# Nanobody variants against a Paenibacillus DUF1330 protein

The target was a DUF1330 domain-containing protein from Paenibacillus.

Target sequence: MYICFAEYCITPEHRQAYLAYSAQVARQGESAPTIYEGTDQPNVFVELWTAPTEAEAEVIKQERLSEQSPWHRIKEWVEGGEAKVHVWTFRPISSAIPE

Starting nanobody, numbered sequentially along the chain: QVQLQESGGGLVQAGGSLRLSCAASGRTFSLYIMGWYRQAPGKEREFVATIFSRGWAYYADSVKGRFTISRDNAKNTVYLQMNSLKPEDTAVYYCAATGLSRGASGNVGGLNPDYWGQGTQVTVSS

Here is the predicted structure of the unmutated complex.
């Protein structure tokens, strides 16, 4: 399972708007990301998008960065703005258990 | 290689509704950003709607609230439900696909589709 990982810090004043918006947007599509908040890092959020292939994970990344994506608008609430929205794709590390 | 074929166009009175369909031939339809564009006589082709691989959508201001784009990845089909139609919606409607997962520098709103359908005529009479 490949992932697309998006990480950012939401300014405290926009926390409630962000939470409401992300929940609303998640309901408008399919296979929405699971969103996590830092346990010791208030307002640091991670979107975890899963995909079965590298090509699909890369599509998710390109879509996430598109100005037409409703997820792109989140940058308006990010501390440091768009430059501080970090989006990466990751391949699974082989899970083959050594003998 | 993706081939796109639109259907569902026709003549309708103002205030009416139509549903356009776009059938895609080819594999990995789920990797494409799909969209609808339209071109009225004597005008440039204009953006109508985009739908991302997982169903999030984006609309031109002129159609928001009246048009709904949707997709069925299992059937390789994208739809455009057009309600409250106006005479200014009269155009040839084109289905389009953007398939580049890497190097898609069209992250800005100016997506440049790789594949186009042949178009379907929608005529809205007053």
């Amino acid at each position: 399972m490949y992932i697309c990982f998006a990480e950012y810090c939401i300014t405290p004043e926009h926390r409630q708007a962000y939470l409401a918006y992300s929940a609303q947007v998640a309901r408008q599509g399919e296979s929405a990301p699971t969103i996590y908040e830092g346990t010791d890092q208030p307002n640091v959020f991670v979107e975890l998008w899963t995909a079965p292939t590298e090509a699909e994970a890369e599509v998710i990344k390109q879509e996430r960065l598109s100005e037409q994506s409703p997820w792109h608008r989140i940058k308006e609430w990010v501390e440091g703005g768009e430059a501080k929205v970090h989006v990466w794709t990751f391949r699974p590390i082989s899970s083959a258990i050594p003998e | 290689q993706v081939q796109l074929q639109e259907s569902g166009g026709g003549l309708v009175q103002a205030g009416g509704s139509l549903r356009l369909s776009c059938a895609a031939s080819g594999r990995t339809f789920s990797l494409y950003i799909m969209g609808w564009y339209r071109q009225a006589p004597g005008k440039e082709r204009e953006f109508v709607a985009t739908i991302f691989s997982r169903g999030w959508a984006y609309y031109a201001d002129s159609v928001k609230g009246r048009f709904t784009i949707s997709r069925d990845n299992a059937k390789n089909t994208v739809y455009l439900q057009m309600n409250s139609l106006k005479p200014e919606d009269t155009a040839v409607y084109y289905c389009a696909a953007t398939g580049l997962s890497r190097g898609a520098s069209g992250n800005v709103g100016g997506l440049n589709p790789d594949y186009w359908g042949q178009g379907t005529q929608v005529t809205v009479s007053s």

All structures and outcomes described here were computed, and none was measured in an experiment.

## T50S and N107L

The first variant changed binder T50 in CDR2, which hydrogen-bonded to target Q68, and binder N107 in CDR3, which grazed target L65 and E67. The calculation strongly disfavored the pair, and no reliable binding pose emerged. Serine lacks threonine's methyl group and leucine cannot hydrogen-bond through its side chain, but neither edit was tried alone, so either could have been responsible.

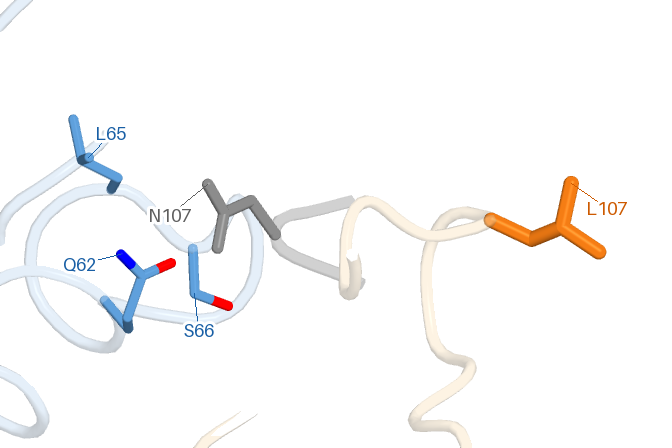
N107L laid onto the earlier design's pose, with the old side chain in gray, the new one in orange and target Q62, L65 and S66 in blue. These views use one predicted model apiece and draw its polar contacts as dashes; some don't hold up in repeat predictions, and the text doesn't count them.

## W56Y

Binder W56 in CDR2 hydrogen-bonded to the backbone of target V25 and nestled among V25, A26, Q28, G29, A32, W49, P70 and W71. With tyrosine there, the result was about level, and W56 stayed. The new ring kept most of the packing and bonded to the backbone of target S31, while binder R54 shifted its S31 hydrogen bond to the side chain and lost its packing there. This pocket apparently accepted either large aromatic donor.

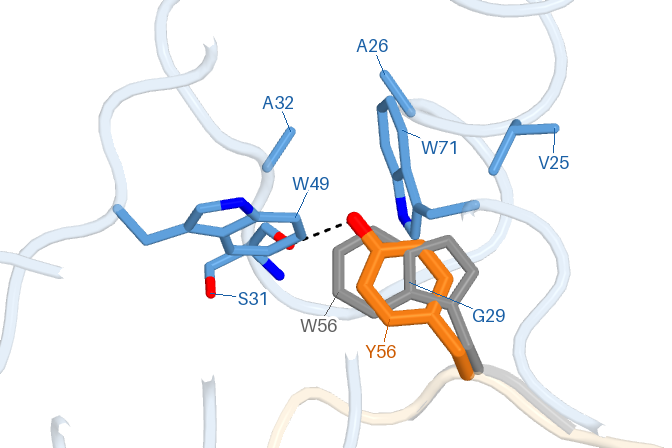
W56Y among target V25, A26, G29, S31, A32, W49 and W71.

## Y58L and S101K

Binder Y58 in CDR2 rested against target Q68, and binder S101 in CDR3 only brushed target Q62. Replacing both was heavily disfavored, leaving no dependable model of the complex. Losing a flat ring against Q68 may have hurt, as may the longer, charged lysine, but the two effects could not be separated.

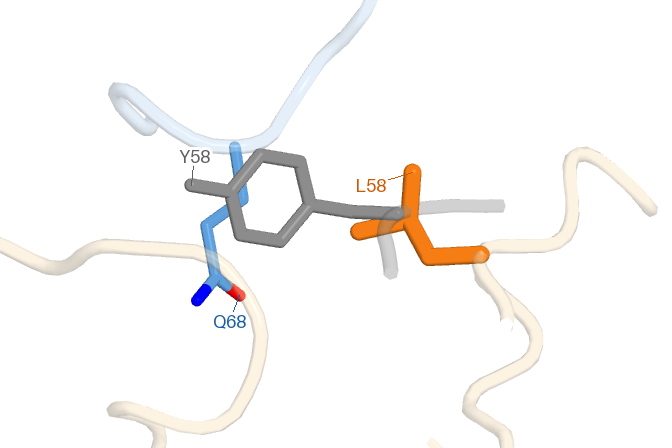
Y58L beside target Q68.

## F52Y

This edit added a hydroxyl to binder F52, a CDR2 ring lying against target E63, S66, Q68 and S69. The calculation disfavored it by a wide margin and could not place the nanobody with confidence. Although those neighbors are polar, they probably left no room for an extra oxygen at the ring's tip.

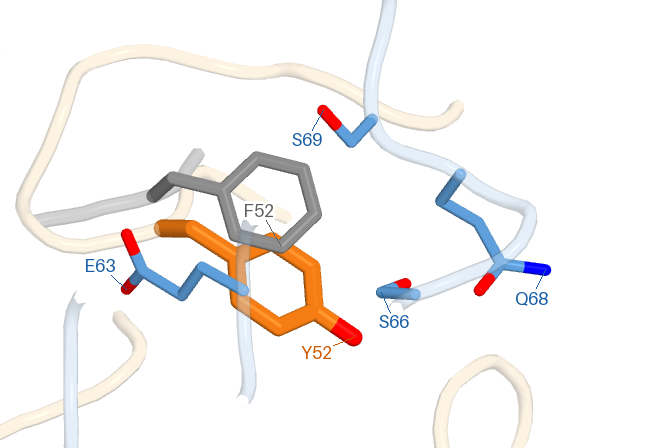
F52Y with target E63, S66, Q68 and S69.

## S30R

Binder S30 in CDR1 made only glancing contact with target E56. Arginine was favored, and this variant became the working design. R30 formed a salt bridge with target E56, which suggests that a long, positive side chain could use an acidic group that serine hardly reached.

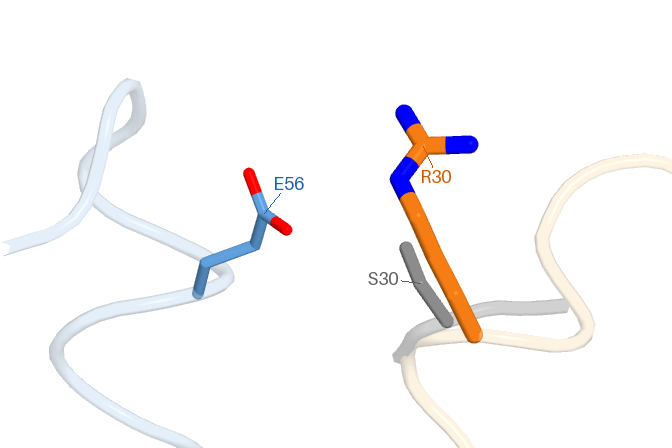
S30R next to target E56.

## G106R

Binder G106 in CDR3 had no consistent contact with the target. The calculation was indifferent to arginine here, so the working design kept glycine. The new side chain merely skimmed target Q62, likely too little contact to matter.

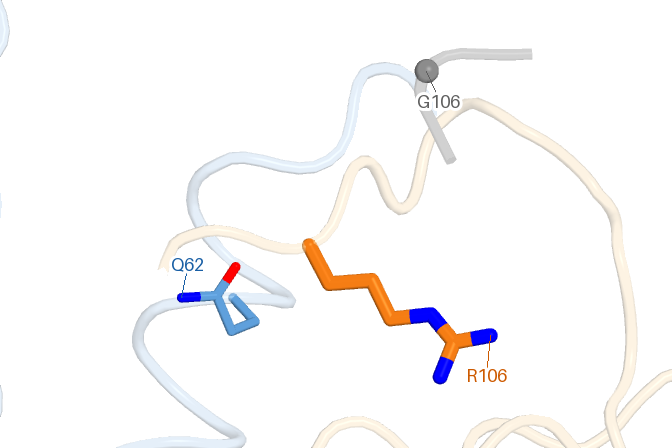
G106R near target Q62, with the old binder laid onto the new pose.

## R54K

Binder R54 in CDR2 shared a backbone-to-backbone hydrogen bond with target E30, bonded to the backbones of target S31 and T50, and leaned on S31 and I60. Lysine was strongly disfavored and gave no trustworthy pose. Positive charge alone seemed insufficient, perhaps because a single amine cannot span several backbone carbonyls as arginine's guanidinium group can.

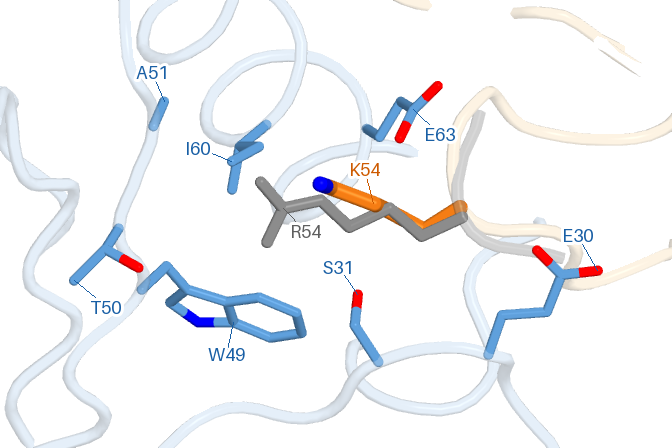
R54K with target E30, S31, W49, T50, A51, I60 and E63.

## L100Y

In CDR3, binder L100 lay against target V59 and Q62. Tyrosine was neither favored nor disfavored and was not carried forward. Its ring touched target A55, E58 and V59, apparently trading one patch of the helix for another of similar value.

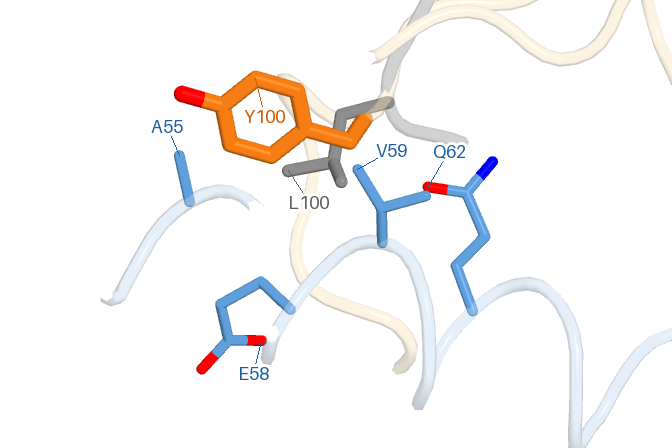
L100Y alongside target A55, E58, V59 and Q62.

## G110H

Binder G110, also in CDR3, was at the edge of contact with target Q68. Histidine there was sharply disfavored, and the nanobody's placement became uncertain. So faint a contact does not explain the loss, though the loop may have needed glycine's small size or backbone freedom.

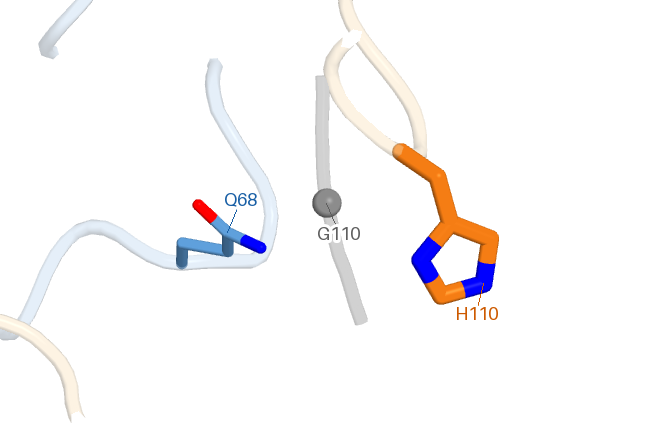
G110H close to target Q68.

## R54Y

This variant put tyrosine in place of binder R54, the hydrogen-bonding partner of the target backbone at E30, S31 and T50. It was heavily disfavored by the calculation, with no convincing complex. A rigid, neutral ring with one hydroxyl probably could not reproduce arginine's reach or its multiple donors.

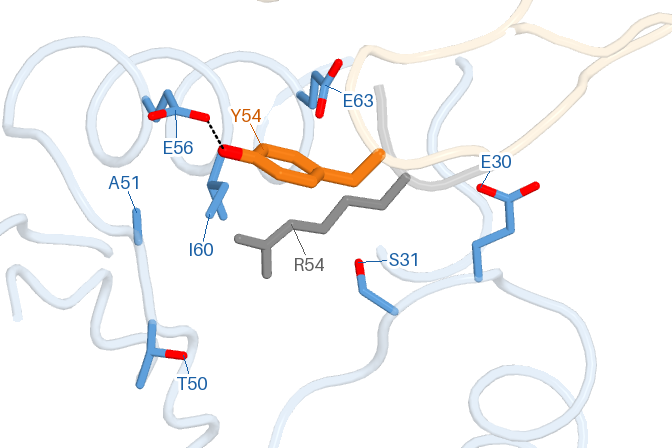
R54Y with target E30, S31, T50, A51, E56, I60 and E63.

## R102E and G106R

Neither binder R102 nor G106, both in CDR3, touched the target consistently. Together the edits were strongly favored, and both joined S30R in the working design. The new residues made no steady target contact either, so contacts do not explain the gain. Since G106R alone had been neutral, R102E appeared to matter, by itself or in combination, possibly through the loop's shape or charge balance.

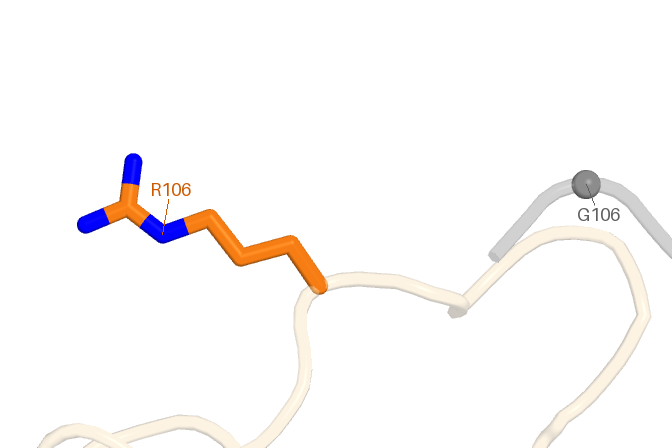
G106R, with the old binder laid onto the new pose and no target residue near enough to draw.

## I33N

Binder I33 in CDR1 pressed against target E63. The calculation strongly disfavored asparagine and settled on no reliable pose. Isoleucine may have supported the nonpolar stem of that glutamate, a job poorly suited to a polar amide.

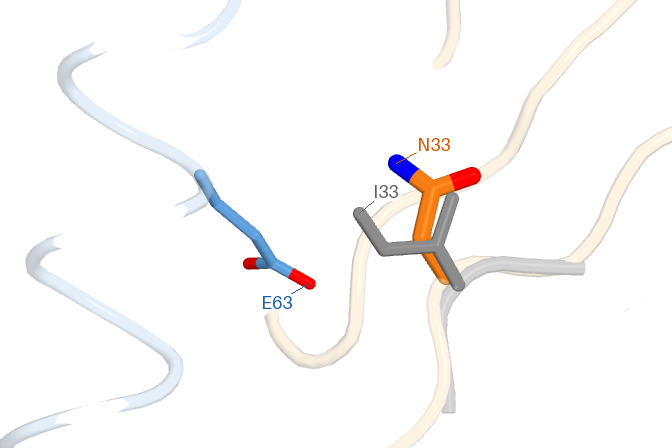
I33N beside target E63.

## S53Y

Binder S53 in CDR2 hydrogen-bonded to target E63 through both its backbone and its side chain. Tyrosine was disfavored by a large margin, and the complex could not be modelled confidently. It retained a hydroxyl, but presumably carried it too far out for the paired bonds while crowding the target helix.

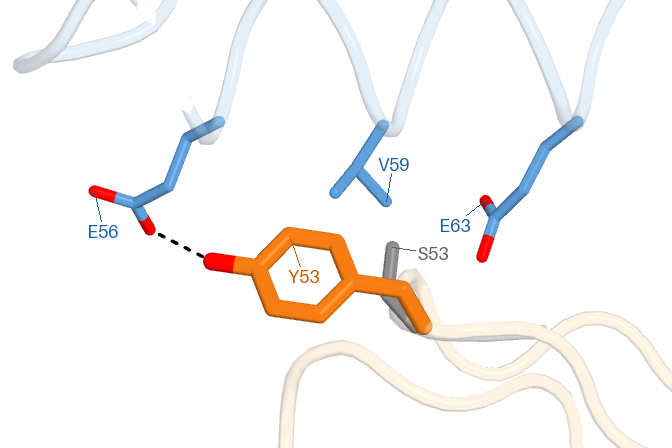
S53Y with target E56, V59 and E63.

## L31I

In the working design, binder L31 in CDR1 sat against target E56. Its isomer isoleucine was strongly disfavored. I31 still touched target E56, but binder R54 lost a salt bridge that it had by then formed with the same glutamate. Branching closer to the backbone may have disturbed the local fit, although the contacts only partly account for so large an effect.

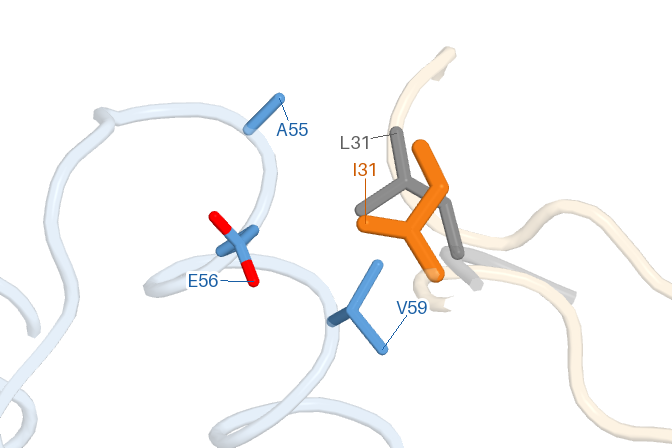
L31I near target A55, E56 and V59.

## R30F and S53R

By this stage binder R30 only grazed target E56, while binder S53 still held target E63 with two hydrogen bonds. The calculation heavily disfavored the double replacement and offered no credible pose. Crowding at position 53 would be consistent with S53Y, even with an opposite charge facing E63, but R30F may also have contributed.

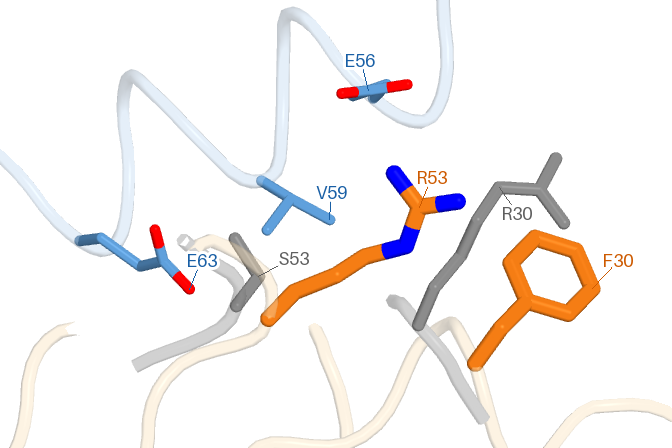
S53R and R30F with target E56, V59 and E63.

## R54N

Asparagine replaced binder R54, which now bridged to target E56 in addition to its bonds with the target backbone. This variant was sharply disfavored and lacked a dependable pose. Asparagine can donate hydrogen bonds but was probably too short. Taken with lysine and tyrosine, it pointed to a need for arginine's length and guanidinium group together.

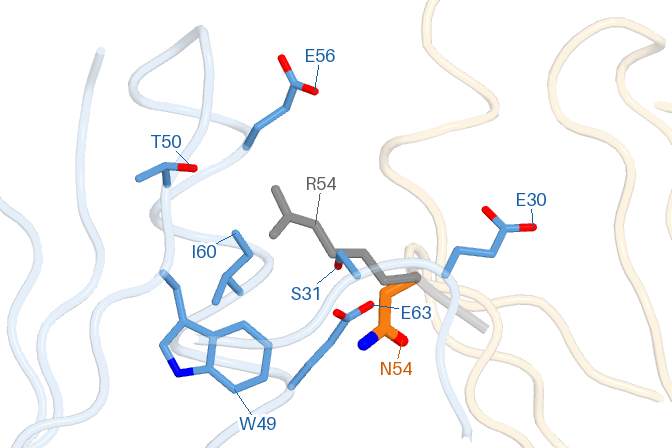
R54N with target E30, S31, W49, T50, E56, I60 and E63.

## G109L

Binder G109 in CDR3 made only faint contact with target E67 in the working design. The calculation favored leucine, and the edit was kept. L109 packed against target Q68, binder L31 regained target A55, and binder R106 gained packing with target L65 and a backbone-to-backbone hydrogen bond with E67. In exchange, binder F47 and T50 lost their contacts with target Q68, and binder R54 lost its salt bridge to target E56. A closer fit of CDR3 against the target loop likely outweighed those losses.

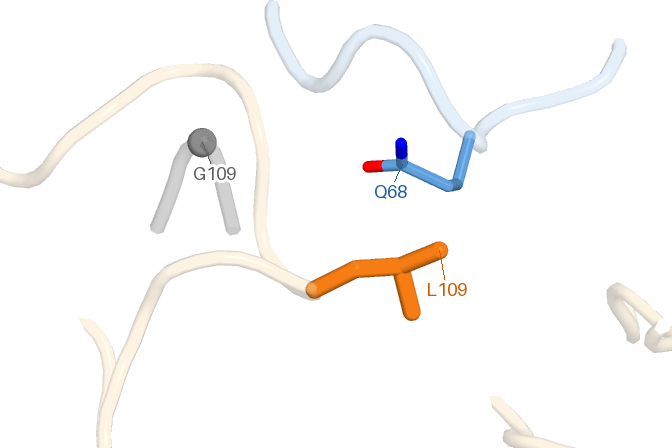
G109L beside target Q68, with the old binder laid onto the new pose.

## The final design: S30R, R102E, G106R and G109L

The best design overall carried these four edits. It was strongly favored over the starting nanobody, and its interface was predicted with confidence.

Final sequence: QVQLQESGGGLVQAGGSLRLSCAASGRTFRLYIMGWYRQAPGKEREFVATIFSRGWAYYADSVKGRFTISRDNAKNTVYLQMNSLKPEDTAVYYCAATGLSEGASRNVLGLNPDYWGQGTQVTVSS

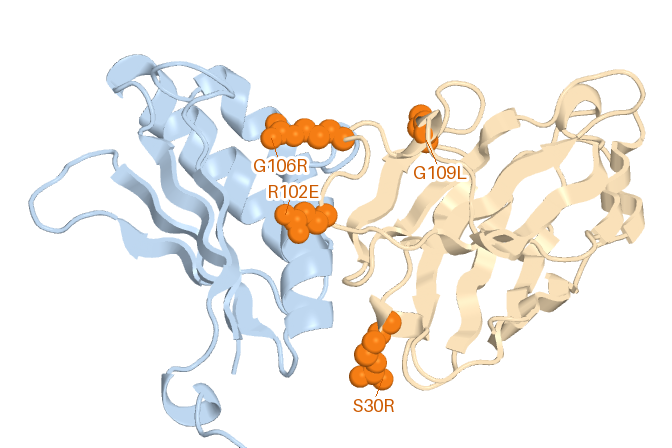
The whole final complex, with the target in pale blue, the binder in pale orange and the side chains that differ from the start as orange spheres.

## What this target wants from a binder

The predictions favored an interface built around the binder's CDR2. That meant arginine at 54 to bond with the target backbone, a small serine at 53 to hold target E63, and phenylalanine at 52 beside it. Binder position 56 took tryptophan or tyrosine in the pocket around target V25, W49 and W71. In CDR1, they favored arginine at 30 near target E56, with leucine at 31 and isoleucine at 33 against the helix.

CDR3 offered more latitude. Leucine was favored at 109 against target Q68, and position 100 accepted leucine or tyrosine. Binder E102 and R106 were favored as a pair, with R106 reaching target L65 and E67 and forming a salt bridge with E82 in the final model.

The calculation argued against replacing binder R54, adding bulk at 53 or 110, or putting a polar amide at 33. Binder T50 and Y58 were changed only in disfavored pairs, so their individual importance remained uncertain. Chemical similarity was no guarantee of safety, since F52Y, R54K and L31I were all strongly disfavored.